# Mutating a nanobody against a ketosteroid isomerase-like protein

The target is a ketosteroid isomerase-like protein from Actinomycetes, possibly a single domain of it.

Target sequence: MSGTLQDAFRDGDRMLIQSIYRGHIVGAPHSFAVPMATVLHLRGHRIVSDTDYYNLADLLRQSGLPPTWTPPKG

The site is mostly β-strand, with a few adjoining loop residues, and mixes hydrophobic and charged side chains. The binder is a 122-residue nanobody that engages it mainly through its three CDR loops.

Starting design: QVQLQESGGGLVQAGGSLRLSCAASGNISSILETGWYRQAPGKEREFVASIIKNVPYDYADSVKGRFTISRDNAKNTVYLQMNSLKPEDTAVYYCAVRLKVFPGSSDRYDYWGQGTQVTVSS

The predicted pose of the binder on its target:
């Protein structure tokens, strides 16, 4: 699993990062590449939270997996 | 894996200027934050400035108004422009990067450069 960071936008103590989230689920027929938005909350010199938003249904569809697919219990 | 190469350090008179560079290579597409830190002899390493992607984030109070961080995305290089240098700015300056942790990844992603010496004489 990896990604490529693209644009970044800041408003005060928050920042939005636009990226492409890429990977291949083990056993899936295809890899995926989906748009991702990340909201960062900034405080002092630190990033205090990092929340990722992406479309899981699209990820599964690209991967060639059913929408009810769940990770195997490890 | 990310490799960082710092440059631009040296000896300069008080009131002078230097520009430090931190060139990143390797798996650089996921670099989220790049920061400059400094350490003077006998002191703890301290934060200087940071940039998230290409947006400046923060500066230490001691350098505000004198130092400017910036990024050249085409060169994958982060700069620290240091103006109005004081003897108190004498230190080894380190760059460090933090990678974005994507879902399903568990890696730690702090990489550090080797440092570049800045010496400010009166």
């Amino acid at each position: 699993m990896s990604g490529t960071l693209q644009d970044a936008f800041r408003d005060g103590d928050r920042m939005l990062i636009q990226s492409i989230y890429r990977g291949h689920i083990v056993g899936a027929p295809h890899s995926f590449a989906v748009p991702m938005a990340t909201v960062l909350h900034l405080r002092g010199h630190r990033i205090v939270s990092d929340t990722d938003y992406y479309n899981l249904a699209d990820l599964l569809r690209q991967s060639g997996l059913p929408p009810t697919w769940t990770p195997p219990k490890g | 894996q990310v490799q960082l190469q710092e440059s631009g350090g040296g000896l300069v008179q008080a009131g002078g200027s230097l520009r430090l560079s931190c060139a990143a290579s390797g798996n650089i597409s996921s670099i989220l934050e790049t920061g400059w830190y400094r350490q003077a002899p006998g002191k703890e390493r301290e934060f200087v400035a940071s940039i998230i992607k290409n947006v400046p984030y923060d500066y230490a109070d001691s350098v505000k108004g004198r130092f400017t961080i910036s990024r050249d995305n085409a060169k994958n290089t982060v700069y620290l422009q240091m103006n109005s240098l004081k003897p108190e700015d004498t230190a080894v300056y380190y760059c460090a990067v933090r990678l974005k942790v994507f879902p399903g990844s568990s890696d730690r992603y702090d990489y550090w450069g080797q440092g570049t010496q800045v010496t400010v004489s009166s």

Numbering is sequential along each chain and follows no antibody scheme. Every structure and binding change here is a computational prediction, not an experimental observation. Each mutant is built on the best design so far and compared with it.

## Gly104→Asp

Gly104→Asp presumably makes the binder far inferior to the starting design. This CDR3 glycine only grazes the target's Met1 and Tyr21, and the aspartate finds no stable partner. The contacts explain little, though the loop may need glycine's flexibility.

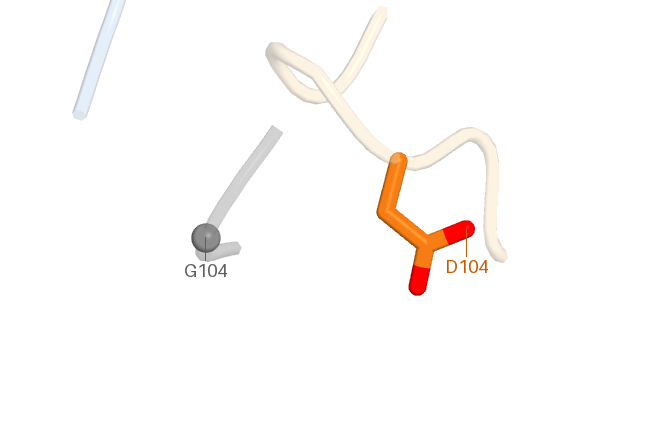
Gly104→Asp, with no target residue near enough to draw; in the close-ups, old side chains are gray, new ones orange and target residues blue. Here and below, any dashes link polar atoms that lie close in one sampled model; the text goes by what most predictions agree on, which may be fewer bonds.

## Phe102→Leu

Let's talk about Phe102→Leu, which is predicted to hurt binding badly. The CDR3 phenylalanine lies against the target's Ser2, Gly3, Leu5, Ser19, Tyr21 and Met36. With leucine, the binder cannot be placed reliably, which suggests that a smaller hydrophobe covers this broad patch poorly.

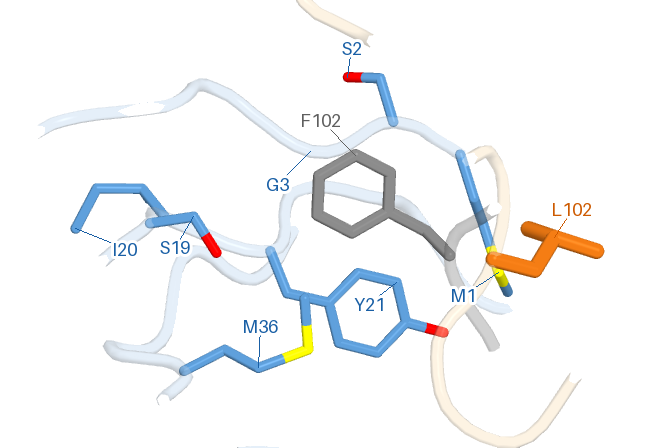
Phe102→Leu, with the target's Ser19, Tyr21 and Met36 among the residues drawn.

## Pro103→Met

From what the model says, Pro103→Met likely diminishes binding. The CDR3 proline rests on the target's Tyr21, Met36 and Asp52 and makes a backbone hydrogen bond to Tyr21. Methionine touches Tyr21 and Tyr54 but leaves Met36, and the hydrogen bond switches to Asp52. Proline's rigidity probably helps seat the loop.

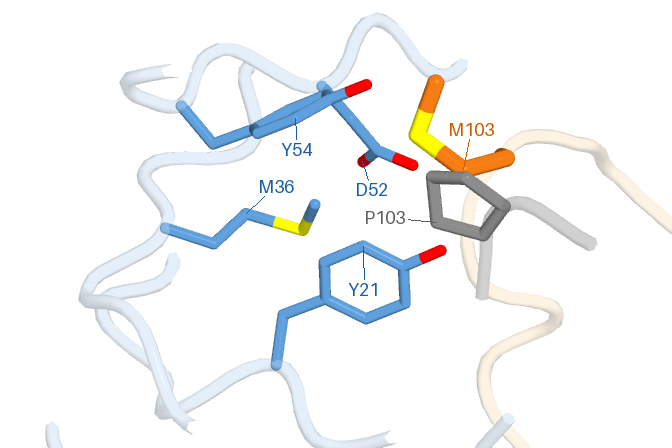
Pro103→Met beside the target's Tyr21, Met36, Asp52 and Tyr54.

## Arg98→Glu

With Arg98→Glu, the binder likely ranks far below the best design so far. The CDR3 arginine leans on the target's Ile47, whereas the mutant has no dependable pose. A negative charge may be unwelcome in a loop that also faces the target's Asp50 and Asp52.

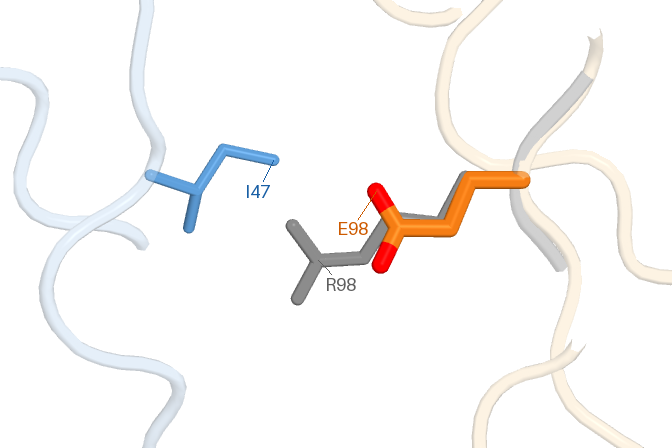
Arg98→Glu overlaid on the earlier pose, next to the target's Ile47.

## Tyr57→Phe

When Tyr57→Phe is applied, binding should strengthen. The CDR2 tyrosine contacts the target's Arg10, Leu42, His45 and Arg46, with hydrogen bonds to Arg10 and to the backbone of Gly44 and Arg46. Phenylalanine keeps only the packing against Arg10.

Elsewhere, the binder's Arg98 gains a hydrogen bond to the target's Gly44 backbone and contact with His45. The binder's Tyr109 reaches Ile47, while its Phe47 leaves His45. Losing the hydroxyl may let the interface settle more favorably, and Phe57 is carried forward.

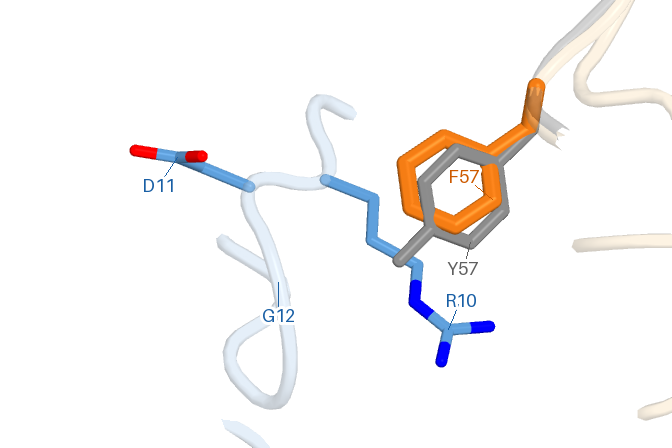
Tyr57→Phe near the target's Arg10, Asp11 and Gly12.

## Lys100→Glu

Lys100→Glu likely makes for a much looser binder. This CDR3 lysine runs along the target's Leu5 and Thr38 and forms salt bridges with Asp50 and Asp52. The mutant yields no trustworthy complex, plausibly because attraction to the two aspartates becomes repulsion.

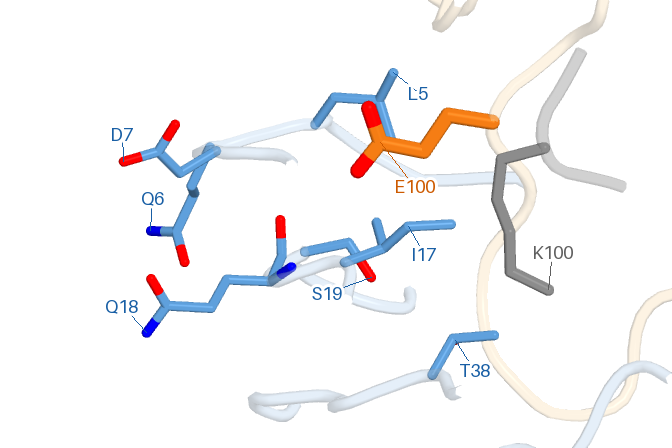
Lys100→Glu overlaid on the earlier pose, with target residues including Leu5, Asp7 and Thr38.

## Ile52→His

Ile52→His presumably leaves the binder far inferior to the best design so far. The CDR2 isoleucine nestles against the target's Ala8, Arg10 and Met15. With histidine the binding mode is uncertain, but a polar, flat ring seems a poor substitute in this largely aliphatic contact.

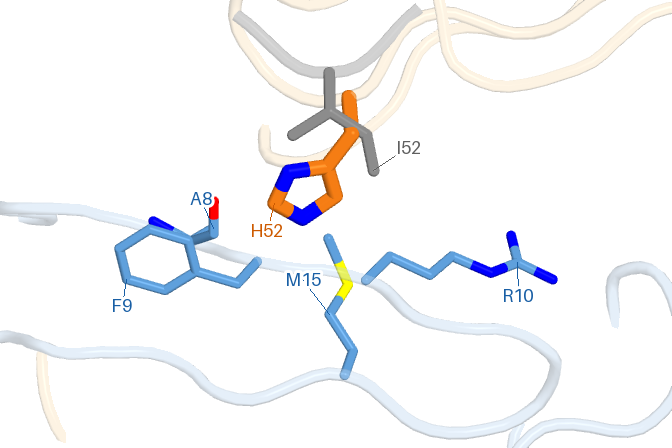
Ile52→His overlaid on the earlier pose, beside the target's Ala8, Phe9, Arg10 and Met15.

## Phe102→Ile

Now take Phe102→Ile, which is expected to hurt binding severely. In the best design so far, the ring covers the target's Ser2, Gly3, Ser19, Tyr21 and Met36. Isoleucine, like leucine, gives no convincing pose, so hydrophobicity alone appears insufficient.

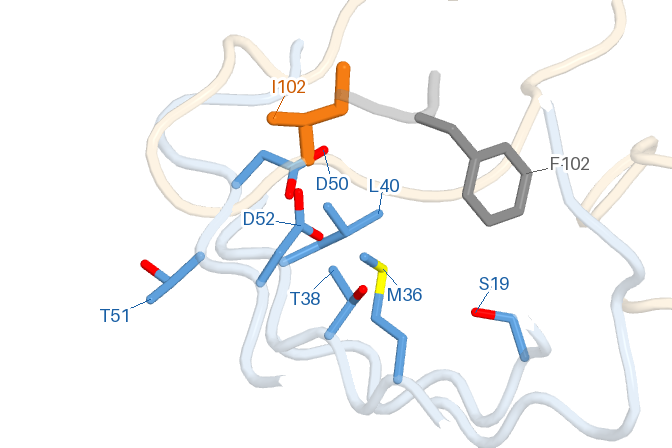
Phe102→Ile overlaid on the earlier pose, with target residues including Ser19, Met36 and Thr38.

## Phe57→Asn

By the model's account, Phe57→Asn likely has little effect on binding. Packing against the target's Arg10 gives way to a backbone hydrogen bond with it, and the binder shifts. Its CDR1 Ser29 picks up the target's Gly3, Thr4 and Leu5. Meanwhile its Glu33 and Ile52 lose Arg10, and its Tyr37 loses His45.

These changes seem to cancel, suggesting that the ring is dispensable. Phe57 stays.

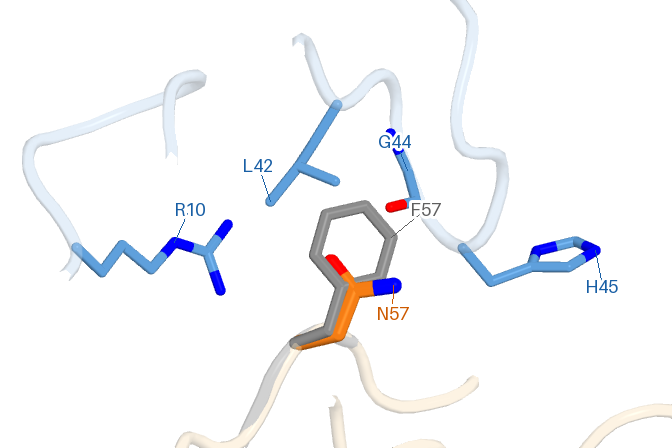
Phe57→Asn with the target's Arg10, Leu42, Gly44 and His45.

## Ala96→Asn

With Ala96→Asn, the binder likely ranks far beneath the best design so far. The alanine, at the base of CDR3, just brushes the target's His45. Asparagine just brushes Arg46, in a different pose. Such faint contacts do not explain the drop, though a larger polar residue could disturb the loop's footing.

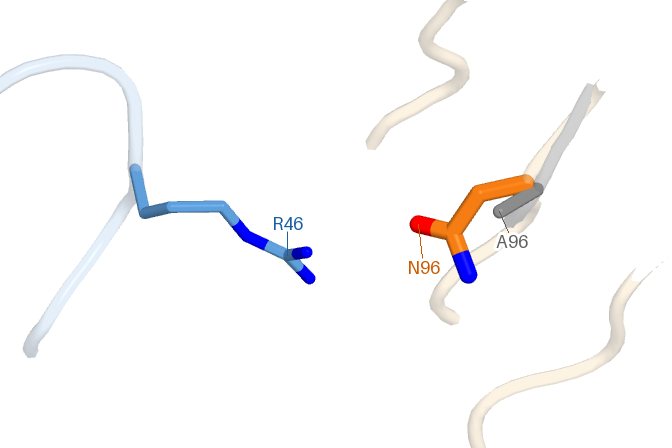
Ala96→Asn near the target's Arg46.

## Phe102→Arg

When Phe102→Arg is applied, binding should weaken sharply. The ring's contacts with the target's Ser2, Gly3, Ser19, Tyr21 and Met36 have no reliable counterpart, since the mutant's pose is unresolved. Together with leucine and isoleucine, this points to a need for a broad, uncharged aromatic face.

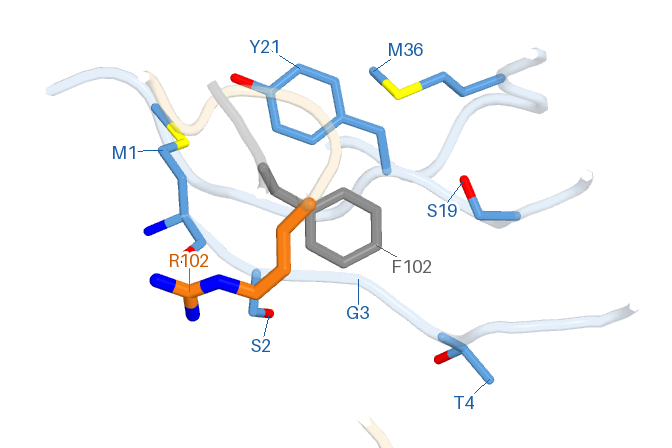
Phe102→Arg overlaid on the earlier pose, with target residues including Ser2, Gly3, Tyr21 and Met36.

## Lys53→Met

Lys53→Met likely makes the nanobody a tighter binder. The CDR2 lysine forms a salt bridge with the target's Asp7, whereas methionine lies across Leu5, Gln6, Asp7, Ala8 and Ile17. The pose shifts, and the binder's Ser29 hydrogen-bonds to the backbone of Gly3 and Leu5 and touches Thr4. Its Glu33 and Ile52 give up Arg10, and its Tyr37 gives up His45.

Much the same rearrangement accompanies Phe57→Asn without benefit, so the gain probably comes from methionine's nonpolar packing. Met53 joins Phe57 in the best design so far.

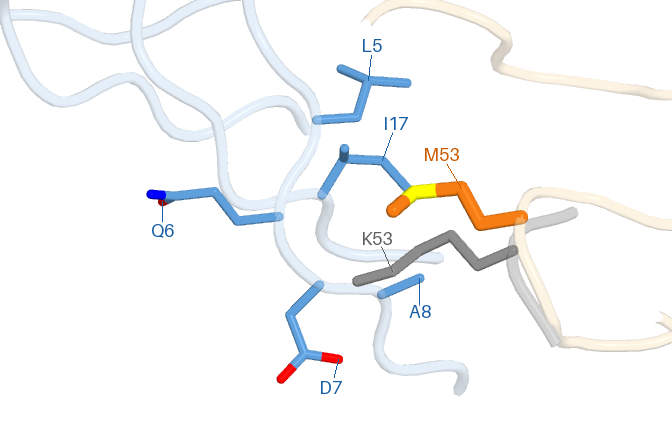
Lys53→Met with the target's Leu5, Gln6, Asp7, Ala8 and Ile17.

## Lys100→Asn

Lys100→Asn presumably makes the binder much poorer. Asparagine keeps the target's Leu5 but loses Thr38 and both salt bridges, to Asp50 and Asp52. The binder's Ser29, Arg98 and Phe102 each lose a contact too, although Pro103 gains Asp52. Since a neutral residue also fares badly, lysine's reach and positive charge appear to matter in their own right.

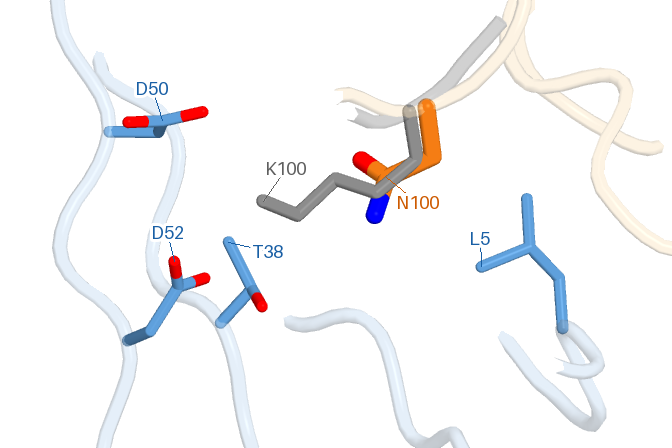
Lys100→Asn with the target's Leu5, Thr38, Asp50 and Asp52.

## Ser105→Trp

Consider Ser105→Trp, which is predicted to hurt binding. The CDR3 serine hardly reaches the target's Met1, while tryptophan settles on Val48, Ser49 and Asp50. However, the binder's Arg98 loses Ile47, and Pro103 loses its backbone hydrogen bond to Tyr21. The new packing seems to come at the expense of the loop's existing fit.

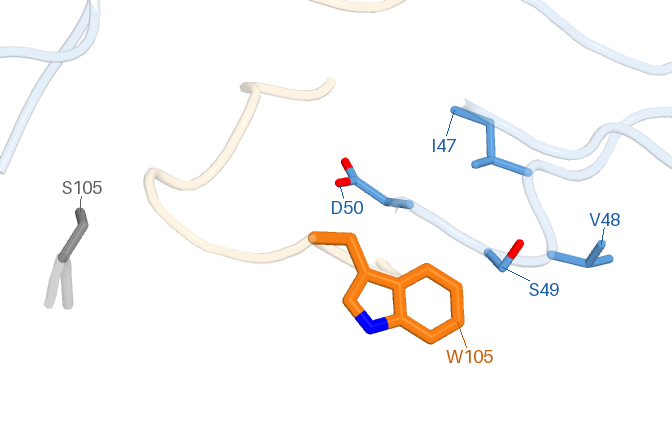
Ser105→Trp beside the target's Ile47, Val48, Ser49 and Asp50.

## Arg98→Leu

From what the model says, Arg98→Leu likely leaves binding about the same. Leucine drops arginine's contact with the target's Ile47 and makes no lasting one of its own. The binder's Leu32 gains Leu40 and Ile47, perhaps compensating, and Pro103 gains Asp52.

Positive charge thus looks optional here, and glutamate's earlier penalty more likely reflects its negative charge. Arg98 is retained.

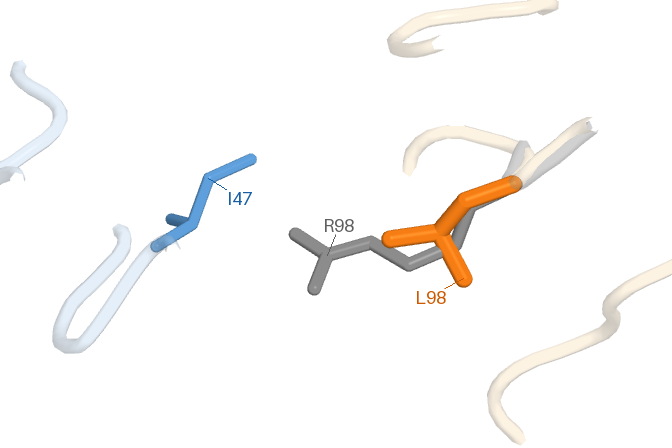
Arg98→Leu next to the target's Ile47.

## Met53→Leu

With Met53→Leu, the binder likely ranks alongside the best design so far. Leucine covers the target's Leu5, Asp7, Ala8 and Ile17, missing only Gln6, while the binder's Phe57 gains Ile47 and Pro103 gains Asp52. Either aliphatic side chain appears to suit this patch, and Met53 remains.

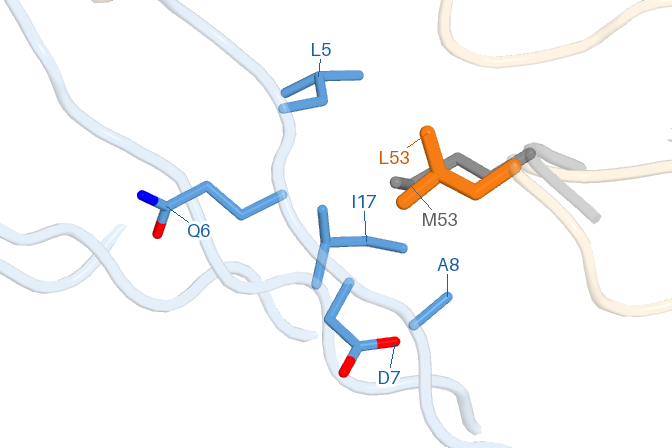
Met53→Leu with the target's Leu5, Gln6, Asp7, Ala8 and Ile17.

## Phe57→Tyr

When Phe57→Tyr is applied, binding should weaken. With Met53 present, phenylalanine lies against the target's Leu42, Gly44, His45 and Arg46 and makes a backbone hydrogen bond to Arg10. Tyrosine keeps most of this and adds packing on Arg10 and hydrogen bonds to the backbone of Arg43, Gly44 and Arg46, but the binder's Arg98 loses Ile47.

Tyrosine thus trails phenylalanine in both backgrounds. Its extra hydrogen bonds may not repay the cost of taking the hydroxyl out of water.

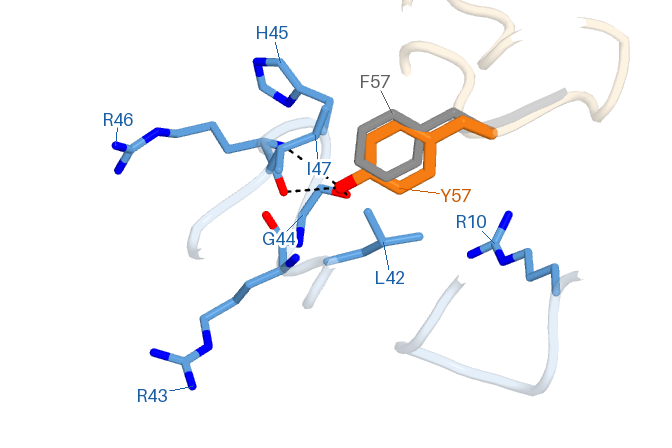
Phe57→Tyr beside the target's Arg10 and the stretch from Leu42 to Ile47.

## The resulting design

The best design overall is Tyr57→Phe + Lys53→Met. It is predicted to bind far better than the starting design, with a confidently modelled interface.

Final design: QVQLQESGGGLVQAGGSLRLSCAASGNISSILETGWYRQAPGKEREFVASIIMNVPFDYADSVKGRFTISRDNAKNTVYLQMNSLKPEDTAVYYCAVRLKVFPGSSDRYDYWGQGTQVTVSS

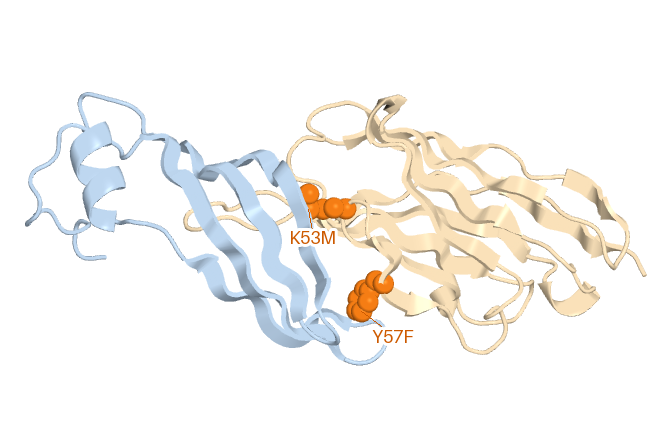
The whole final complex, with the target pale blue, the binder pale orange and the side chains that differ from the start as orange spheres.

## What this target wants

In CDR3, the predictions favor an aromatic Phe102 over the target's Ser19, Tyr21 and Met36, a rigid Pro103 against Tyr21, and a long, positive Lys100 reaching Asp50 and Asp52. Binder position 98 accepts arginine or leucine.

In CDR2, they favor aliphatic side chains: Ile52 against the target's Met15, Leu40 and Ile47, and methionine or leucine at 53 over Leu5, Ala8 and Ile17. At 57, phenylalanine is preferred to tyrosine, and asparagine is tolerated in the one background tried. CDR1 contributes Ser29 along the target's Gly3 to Leu5 and Leu32 against Leu5 and Ile17, though neither is tested by mutation.

The predictions argue against acidic residues at binder positions 98, 100 and 104, a short neutral residue at 100, histidine at 52 and nonaromatic replacements at 102. They also favor keeping Ala96, Gly104 and Ser105 small, even though these hardly touch the target. Added hydrogen bonds or packing do not by themselves improve predicted binding, particularly when established CDR3 contacts are lost in exchange.